Fitting a small helical binder to a greasy groove edged with charge

The target is a helix-hairpin-helix domain-containing protein from Bacillaceae. The binder is a 76-residue minibinder, a small protein whose helices supply the contact surface.

Target sequence: MSSNPKLPLTQNEKTKLRKAKVKISEVHTLSTEQLAQMLNIPDERARTVKGLAEFQTVPSIGYKLAEKLVCRLNIYTLKEIKDKNGADLFDDLEQHLGVWTDGCVLFSP

Starting binder sequence: SNSSSEIEEIILILLMALLYWIAREIKKIKKSASPEEIEEIKELVEEIEKALEQLEDSDEARRARKMVRELKAILQ

Here is the predicted structure of the unmutated complex.
């Protein structure tokens, strides 16, 4: 059973979705451009909102984890993950986040 | 097809990315972390643990679960 994603929308933005007849559960289906125009928000914010909505369609991924994926790790789409194997994604994360991730970080001197 | 196996692989990759980020955050905040920051990290680790319980056993899943145990030991 899927539930509505939790999205950090203002009341004005929620009103715009309602006027456009778009349910919260359907936000992930909109393109970033459609969402930005519909809510009259910058592309960056639309991308964030869409990413949060998309990750919350994944079983076991709630808002708390989705927020960290999007806002801290800058991972926005399932397509990014589906097109990469784990090793390639891991290398990309190290590079983009500046995180050193020798698999034993907790045991490194 | 887009089966449960493919979905589980995606979930595992996302959880591993979060665990590496958490390890980095713990190293960064060391002894200066507020109780609130530590509690938030504990809650994230617990949520990741719950998500990992839903996944079938694999080498990668076992590595992720091991990392969870290590993080929990550090965080008490």
């Amino acid at each position: 059973m899927s539930s509505n994603p939790k999205l950090p929308l203002t009341q004005n933005e929620k009103t715009k979705l309602r006027k456009a007849k778009v349910k919260i559960s359907e936000v992930h289906t909109l393109s970033t451009e459609q969402l930005a125009q519909m809510l009259n928000i910058p592309d960056e914010r639309a991308r964030t909102v869409k990413g949060l909505a998309e990750f919350q369609t994944v079983p076991s991924i709630g808002y708390k984890l989705a927020e960290k994926l999007v806002c801290r790790l800058n991972i926005y789409t399932l397509k990014e993950i589906k097109d990469k194997n784990g090793a390639d994604l891991f290398d990309d994360l190290e590079q983009h986040l500046g995180v050193w991730t020798d698999g034993c970080v907790l045991f490194s001197p | 097809s887009n089966s449960s196996s493919e979905i589980e692989e995606i979930i595992l990759i996302l959880l591993m990315a979060l665990l590496y980020w958490i390890a980095r955050e713990i190293k960064k905040i060391k002894k200066s972390a507020s109780p609130e920051e530590i509690e938030e990290i504990k809650e994230l680790v617990e949520e990741i643990e719950k998500a990992l319980e839903q996944l079938e056993d694999s080498d990668e899943a076992r590595r992720a679960r091991k990392m969870v145990r290590e993080l929990k030991a550090i965080l008490q």

The site poses a mixed chemical problem. Much of it is oily: the target's Phe55, Leu65, Leu69, Leu73, Ile81, Leu89, Phe90, Leu93 and Leu97 offer surfaces that want to be buried away from water. Threaded among them are charged residues, including Lys64, Lys68, Arg72, Lys82 and Glu94, and a loop around Val58, Pro59 and Ser60 adds a stiff edge. A binder needs greasy side chains that fill the hollows without clashing, and charged ones placed to meet their opposites.

In the starting design, helix 1 does most of the greasy work, with Leu14, Leu18 and Trp21 along the target's hydrophobic strip. Helix 2 brings Glu40 and Glu43 to the target's Lys68 and Lys64. Structures and outcomes alike are computed here; nothing has been tested experimentally. Each round makes a few changes to the current lead, and they are kept only if the prediction improves.

Round 1 combines L18F, L71I and I74W. Leu18, on helix 1, sits against the target's Leu65, Lys68, Leu69 and Leu73. Leu71 and Ile74, on helix 3, have no steady contact. Following L18F, L71I and I74W, the target is predicted to be bound far worse than by the current lead, which stays as it was. The model settles on no reliable placement, so there are no new contacts to read. One possible reason is that Phe18 is too bulky for a spot that suits leucine, but the changes came together.

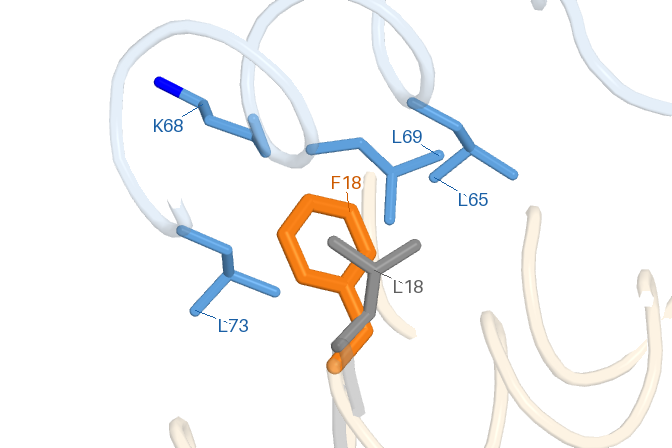
L18F, with the new side chain in orange, the old one in gray and the target's Leu65, Lys68, Leu69 and Leu73 in blue, laid onto the earlier design's pose. Each close-up shows one of several predicted models, with close polar atoms joined by dashes; the discussion ignores those that don't recur across predictions.

Round 2 brings I41Y on helix 2 with K66D and I74F on helix 3. None of the three old residues touches the target steadily. Assuming the binder acquires I41Y, K66D and I74F, the complex is predicted to be more stable, and all three are carried forward. Tyr41 and Phe74 still make no steady contact, and Asp66 only grazes the target's Leu106. The binder shifts in its modelled pose, however: Glu6 now pairs with the target's Lys82, Tyr20 reaches Leu93 and Ala23 meets Phe107. The gain may come from this resettling, though the contacts don't show which change drives it.

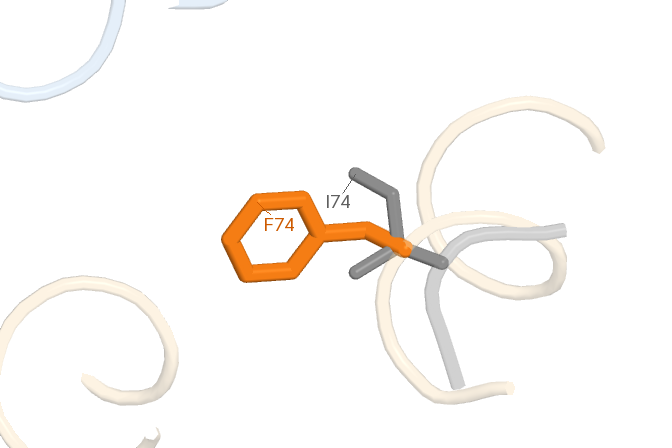
I74F, with the old binder laid onto the new pose; no target residue is close enough to be drawn.

Round 3 tries Y20P and L44F. In the current lead, Tyr20 on helix 1 lies against the target's Phe90, Leu93, Leu97 and Phe107, while Leu44 on helix 2 covers Lys64 and Lys68. If the binder is given Y20P and L44F, it will likely bind the target much worse, so the lead stands. No dependable pose emerges. Proline fits poorly in the middle of a helix and also removes the aromatic ring, which is a likely part of the trouble.

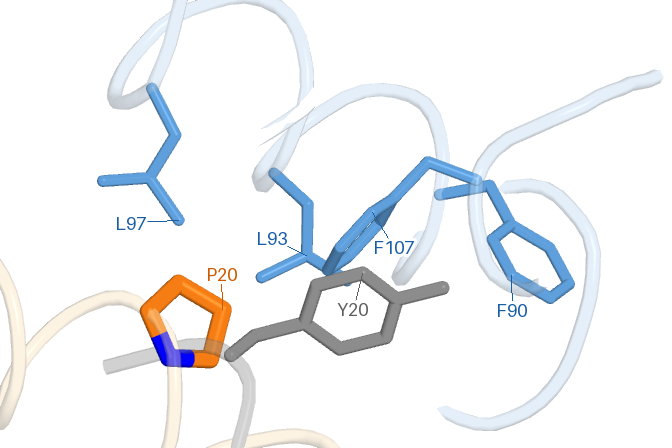
Y20P beside the target's Phe90, Leu93, Leu97 and Phe107.

Round 4 pairs K27D with A51M. Lys27, near the end of helix 1, uses its side chain to hydrogen-bond to the backbone of the target's Val99 and Trp100, and also rests on Val99. Ala51, on helix 2, just grazes Ser60. Here K27D and A51M are predicted to lower binding sharply, and neither is kept. The model again finds no trustworthy placement. K27D reverses a charge and shortens the side chain, so losing the lysine's contacts may contribute.

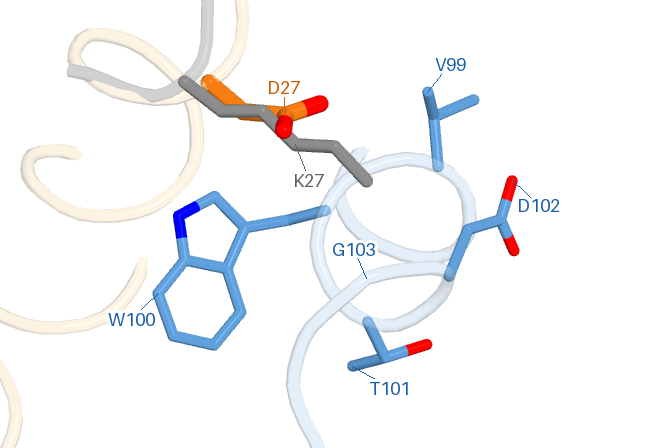
K27D near the target's Val99, Trp100, Thr101, Asp102 and Gly103, laid onto the earlier design's pose.

Round 5 joins A17K, E40Y and E70Y. Ala17, on helix 1, lightly touches the target's Leu73 and Leu93. Glu40, on helix 2, forms a salt bridge with Lys68. Glu70, on helix 3, rests on Leu106 and hydrogen-bonds to its backbone. Under the A17K, E40Y and E70Y variant, interaction with the target is predicted to be strongly disfavoured, and the lead is unchanged. Contacts are not scarce: Lys17 lies against Ile75, Ile81 and Leu89, Tyr40 hydrogen-bonds to Lys68, and Tyr70 covers Leu106 and Phe107. A plausible cost is placing a charged lysine among oily residues while giving up the charge pairing at position 40.

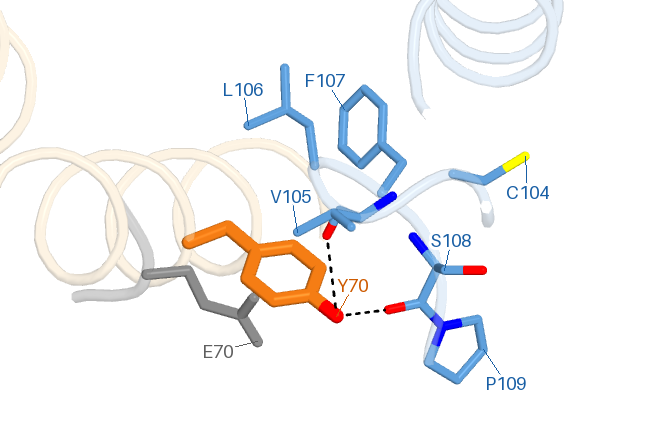
E70Y with the target's Cys104, Val105, Leu106, Phe107, Ser108 and Pro109.

Round 6 tests I13Q, W21F and Q54K. On helix 1, Ile13 nestles against the target's Ile81, Leu89 and Phe90, and Trp21 covers Lys68, Arg72 and Leu73. Gln54, on helix 2, barely meets Ser60. In the I13Q, W21F and Q54K variant, the binder's hold on the target is predicted to be much weaker, and the lead remains. The pose moves: Gln13 now meets only Gly86, Phe21 turns to Leu93, Glu94 and Leu97, and Leu18 loses Leu65 and Lys68. Lys54 does gain a hydrogen bond to the backbone of Pro59. Polar glutamine in a greasy pocket is one likely cost.

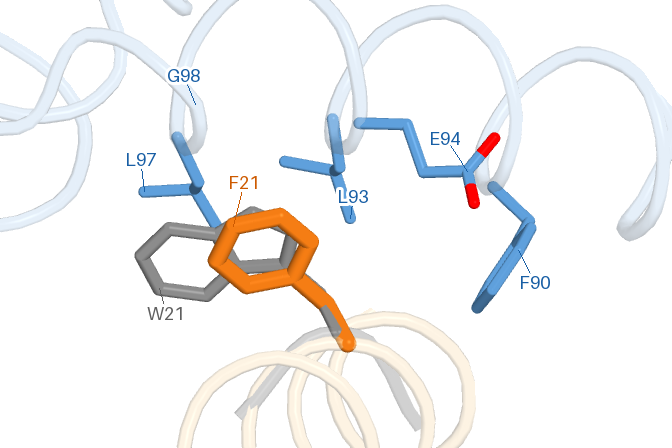
W21F near the target's Phe90, Leu93, Glu94, Leu97 and Gly98, with the old binder laid onto the new pose.

Round 7 makes three changes on helix 1: E6D, A17V and R24K. Glu6 pairs with the target's Lys82, Ala17 grazes Leu73 and Leu93, and Arg24 lies along His96 and Leu97. Following E6D, A17V and R24K, the target is predicted to be bound about as well as by the current lead, which is retained. Asp6 loses the salt bridge, Val17 touches lightly and now also reaches Ile75, and Lys24 moves to Trp100. All three changes keep the character of the original side chain, which may be why the set is tolerated.

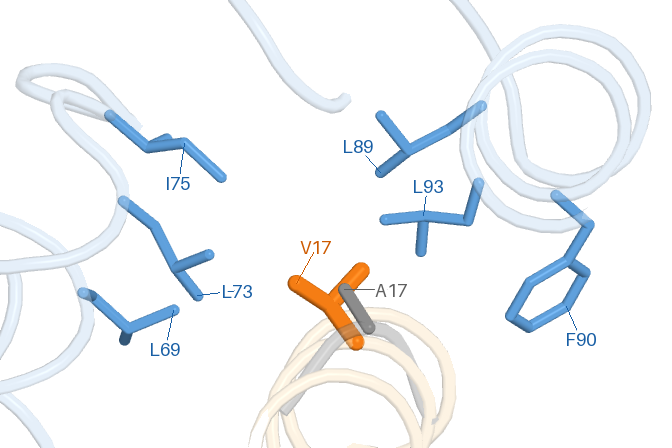
A17V among the target's Leu69, Leu73, Ile75, Leu89, Phe90 and Leu93.

Round 8 puts W21L and K27M together on helix 1. Trp21 covers the target's Lys68, Arg72 and Leu73; Lys27 holds the backbone of Val99 and Trp100. Assuming the binder acquires W21L and K27M, the complex is predicted to be far less stable, and the lead stays. Leu21 still reaches the same three residues, while Met27 rests on Trp100 without the hydrogen bonds. The smaller leucine probably covers less surface than tryptophan, and the lost hydrogen bonds may matter too.

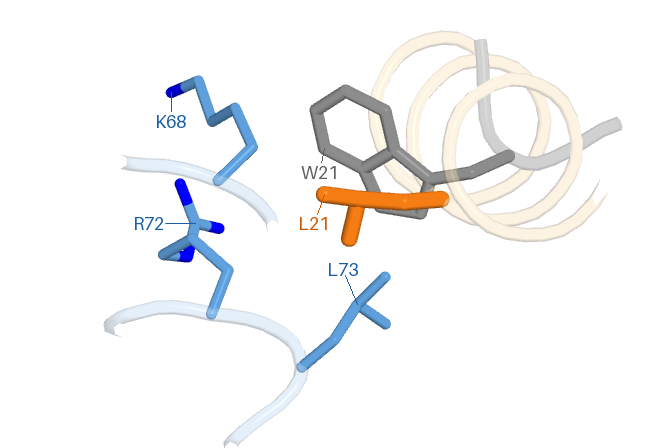
W21L against the target's Lys68, Arg72 and Leu73.

Round 9 applies Y20A and R24V, both on helix 1. Tyr20 lies against the target's Phe90, Leu93, Leu97 and Phe107, and Arg24 against His96 and Leu97. If the binder is given Y20A and R24V, it will likely bind the target much worse, and the lead is kept. Ala20 only brushes Phe90, Leu93 and Trp100, and Val24 keeps Leu97 alone. Losing the large aromatic side chain is a reasonable explanation, with the shorter residue at 24 perhaps adding to it.

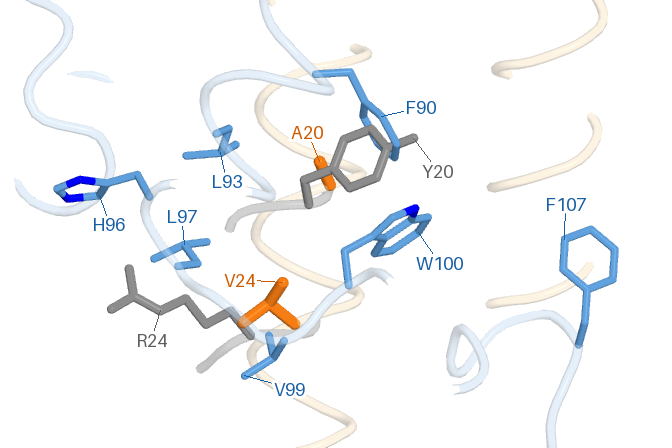
Y20A and R24V near the target's Phe90, Leu93, His96, Leu97, Val99, Trp100 and Phe107.

Round 10 introduces A17G and E40D. Ala17 makes its light contact with the target's Leu73 and Leu93, and Glu40 its salt bridge with Lys68. Here A17G and E40D are predicted to lower binding by a large margin, so the lead is untouched. Gly17 still grazes Leu73, Phe90 and Leu93, but Asp40 loses Lys68 and only brushes Lys64. Aspartate has the right charge on a shorter side chain, which may leave it out of reach; glycine may also loosen the helix.

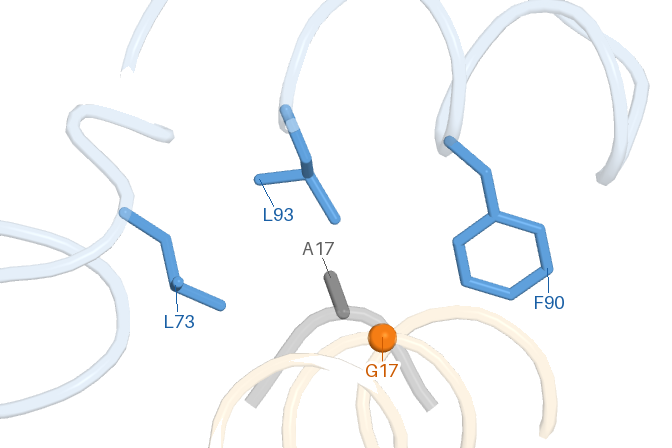
A17G beside the target's Leu73, Phe90 and Leu93.

Round 11 brings L15M and L18T on helix 1. Leu15 lightly touches the target's Leu65, whereas Leu18 covers Leu65, Lys68, Leu69 and Leu73. Under the L15M and L18T variant, interaction with the target is predicted to be strongly disfavoured, and the lead holds. Met15 gains contact with Ile61 and Leu65, but Thr18 keeps only Leu65, and Tyr20 loses Leu93 and Leu97. The smaller, more polar threonine is a likely weak point.

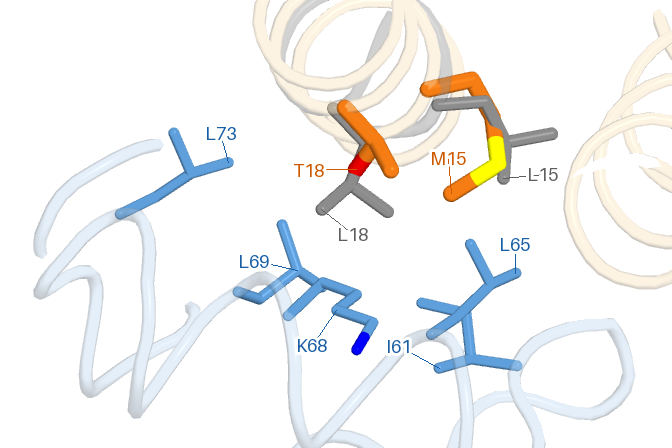
L18T and L15M near the target's Ile61, Leu65, Lys68, Leu69 and Leu73.

Round 12 returns to E6D, now alongside I13V. Glu6 pairs with the target's Lys82, and Ile13 meets Ile81, Leu89 and Phe90. In the E6D and I13V variant, the binder's hold on the target is predicted to be essentially unchanged, and the lead is not replaced. Asp6 again has no steady contact, while Val13 keeps Ile81 and Leu89 but not Phe90. Valine is only slightly smaller than isoleucine and just as greasy, which fits the result.

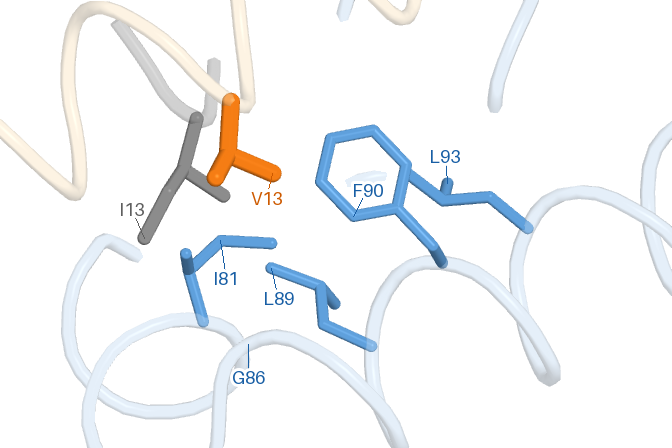
I13V with the target's Ile81, Gly86, Leu89, Phe90 and Leu93.

Round 13 combines W21H, K27M and E40K. The old residues are Trp21 on the target's Lys68, Arg72 and Leu73, Lys27 at the backbone of Val99 and Trp100, and Glu40 paired with Lys68. Following W21H, K27M and E40K, the target is predicted to be bound far worse than by the current lead, which carries on. No reliable pose is available to inspect. E40K would set one positive charge near another, a probable source of repulsion, and histidine offers less greasy surface than tryptophan.

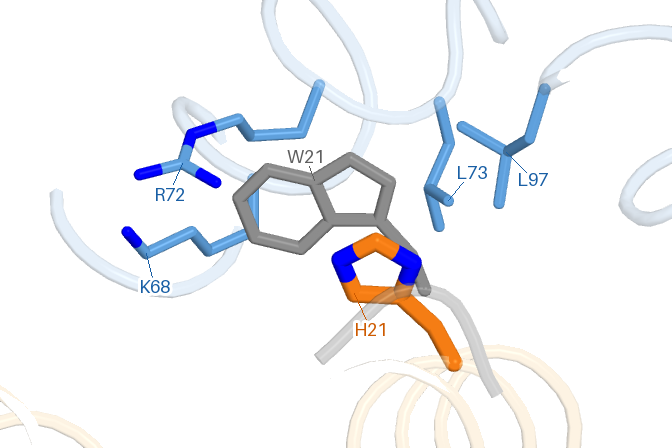
W21H near the target's Lys68, Arg72, Leu73 and Leu97.

Round 14 groups I13S, L18Q and L44I. Ile13 sits on the target's Ile81, Leu89 and Phe90; Leu18 on Leu65, Lys68, Leu69 and Leu73; Leu44 on Lys64 and Lys68. Assuming the binder acquires I13S, L18Q and L44I, the complex is predicted to be much less stable, and none is adopted. The model cannot place this variant with confidence. Two polar side chains replacing greasy ones at oily contacts probably account for part of the loss.

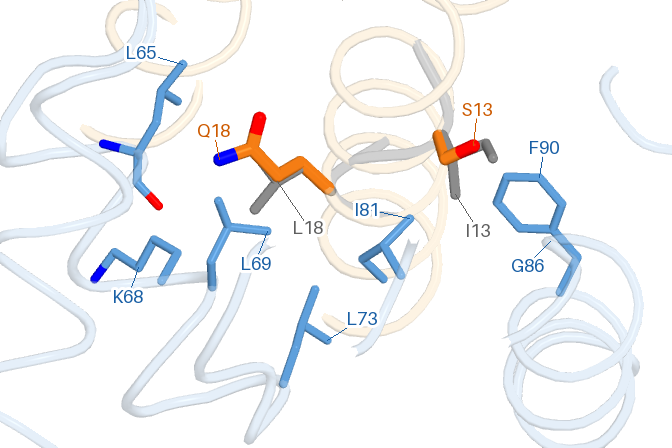
L18Q and I13S near the target's Leu65, Lys68, Leu69, Leu73, Ile81, Gly86 and Phe90, laid onto the earlier design's pose.

Round 15 adds S3F, in the loop before helix 1, and A17I. Ser3 has no steady contact, and Ala17 only grazes the target's Leu73 and Leu93. If the binder is given S3F and A17I, it will likely bind the target better, and both changes join the lead. Phe3 now covers Pro59, where Ile7 and Ile11 also gather, and Ile17 settles on Ile75 and Leu89. Glu6 loses its salt bridge with Lys82. Added greasy contact probably outweighs that loss, though the two changes are not separated.

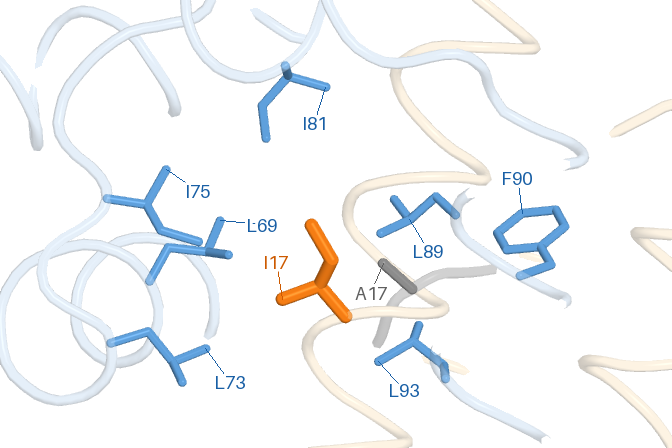
A17I among the target's Leu69, Leu73, Ile75, Ile81, Leu89, Phe90 and Leu93.

Round 16 makes K27Q, E60Y and L71E. In this new lead, Lys27 has no steady contact; on helix 3, Glu60 lies against the target's Phe90 and Leu71 just grazes Leu106. Here K27Q, E60Y and L71E are predicted to keep binding about steady, so the lead stays as it is. Gln27 and Glu71 make no steady contact, while Tyr60 keeps Phe90 and adds a hydrogen bond to Asp91. Little was at stake at 27 and 71, which may explain the small effect.

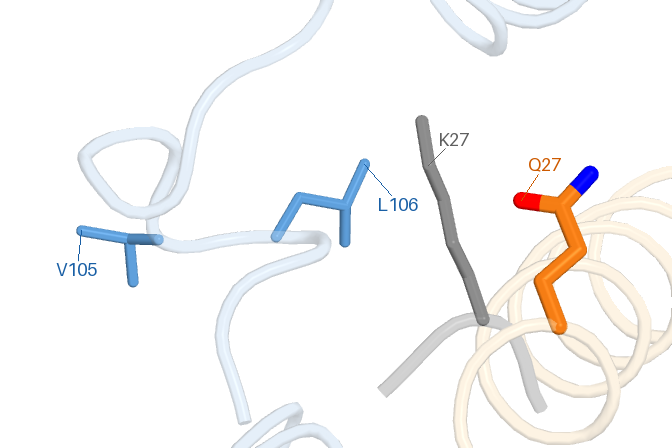
K27Q near the target's Val105 and Leu106.

Round 17 tries R24K, A51V and L71I. Arg24 rests on the target's Leu97, Ala51 grazes Ser60, and Leu71 grazes Leu106. Under the R24K, A51V and L71I variant, interaction with the target is predicted to be strongly disfavoured, and the lead persists. Lys24 and Ile71 have no steady contact, though Val51 sits more firmly on Ser60 and Gln54 hydrogen-bonds to it. These modest shifts don't explain so large a drop.

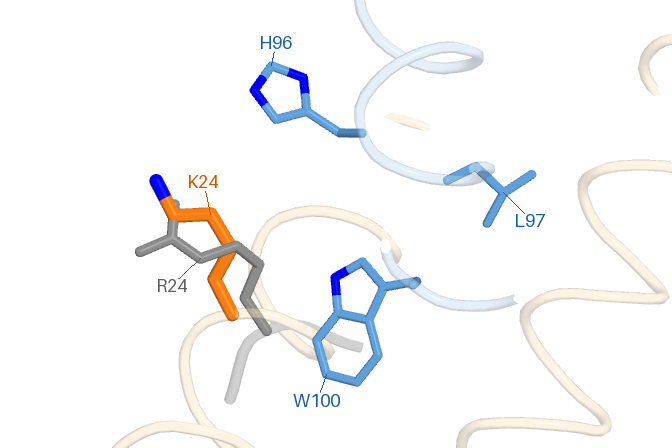
R24K near the target's His96, Leu97 and Trp100.

Round 18 sets A23V on helix 1 with E70K and L71Y on helix 3. Ala23 has no steady contact, Glu70 lies on the target's Phe107, and Leu71 brushes Leu106. In the A23V, E70K and L71Y variant, the binder's hold on the target is predicted to be much weaker, and the lead is kept. The pose shifts: Val23, Lys70 and Tyr71 only graze Leu97, Thr101 and Trp100 respectively. Glu6 regains Lys82, but Phe3, Ile7 and Ile11 all leave Pro59. Losing that greasy cluster is a likely cost, whichever change triggers it.

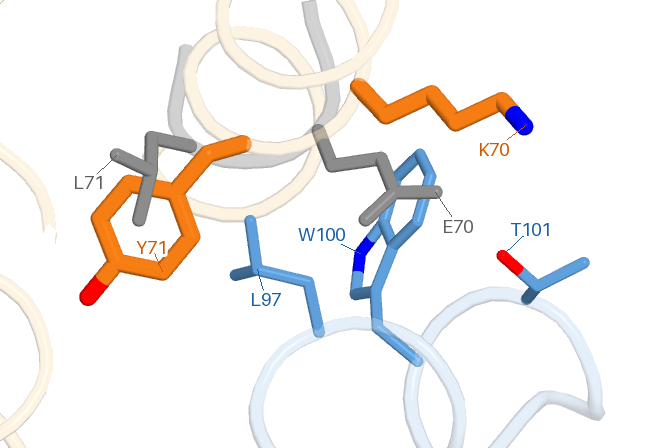
E70K and L71Y near the target's Leu97, Trp100 and Thr101, with the old binder laid onto the new pose.

The best design overall is therefore the lead from round 15, which carries S3F, A17I, I41Y, K66D and I74F and is predicted to bind far better than the start.

Final binder sequence: SNFSSEIEEIILILLMILLYWIAREIKKIKKSASPEEIEEYKELVEEIEKALEQLEDSDEARRARDMVRELKAFLQ

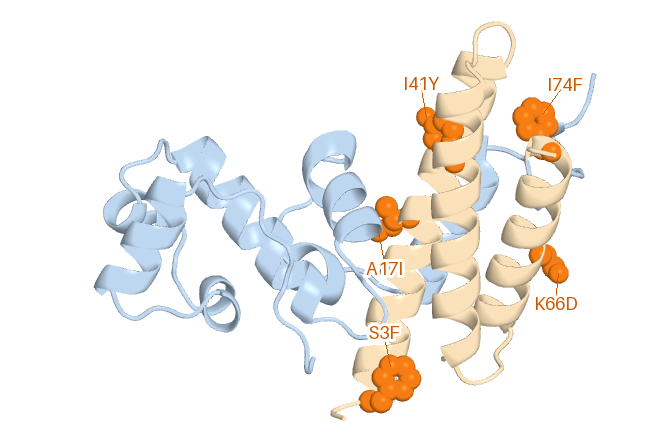
The whole final complex, with the target in pale blue, the binder in pale orange and the side chains that differ from the start as orange spheres.

What the predictions favor is a greasy, well-fitted helix 1. Position 18 looks best as leucine: phenylalanine, threonine and glutamine all appear in much weaker variants. Position 13 accepts isoleucine or valine, while the sets with glutamine or serine fare badly. Position 17 seems to want a branched, greasy side chain; valine is tolerated and isoleucine is part of an improvement, whereas lysine and glycine appear in poor sets. Positions 20 and 21 favor the large aromatics Tyr and Trp, since every replacement tried comes with a large predicted loss. Phe3, Ile7 and Ile11 together make a greasy patch for the target's Pro59.

On helix 2, the predictions favor glutamate at 40, facing the target's Lys68; tyrosine, aspartate and lysine all fall in losing sets. Glu43 meets Lys64 in the final model but was never varied. Leu44 is also best left alone on present evidence. By contrast, the Glu6 salt bridge with Lys82 appears dispensable.

The things to avoid are polar or charged residues in the oily stretch of helix 1, a proline within that helix, and a positive charge facing Lys68. Some doubt remains, because every round mixed changes. Lysine at 24 is tolerated in one set and not in another, and the role of Lys27 seems to depend on the pose. Residues far from the interface deserve attention as well: I41Y and I74F touch nothing steadily, yet they belong to a set predicted to help.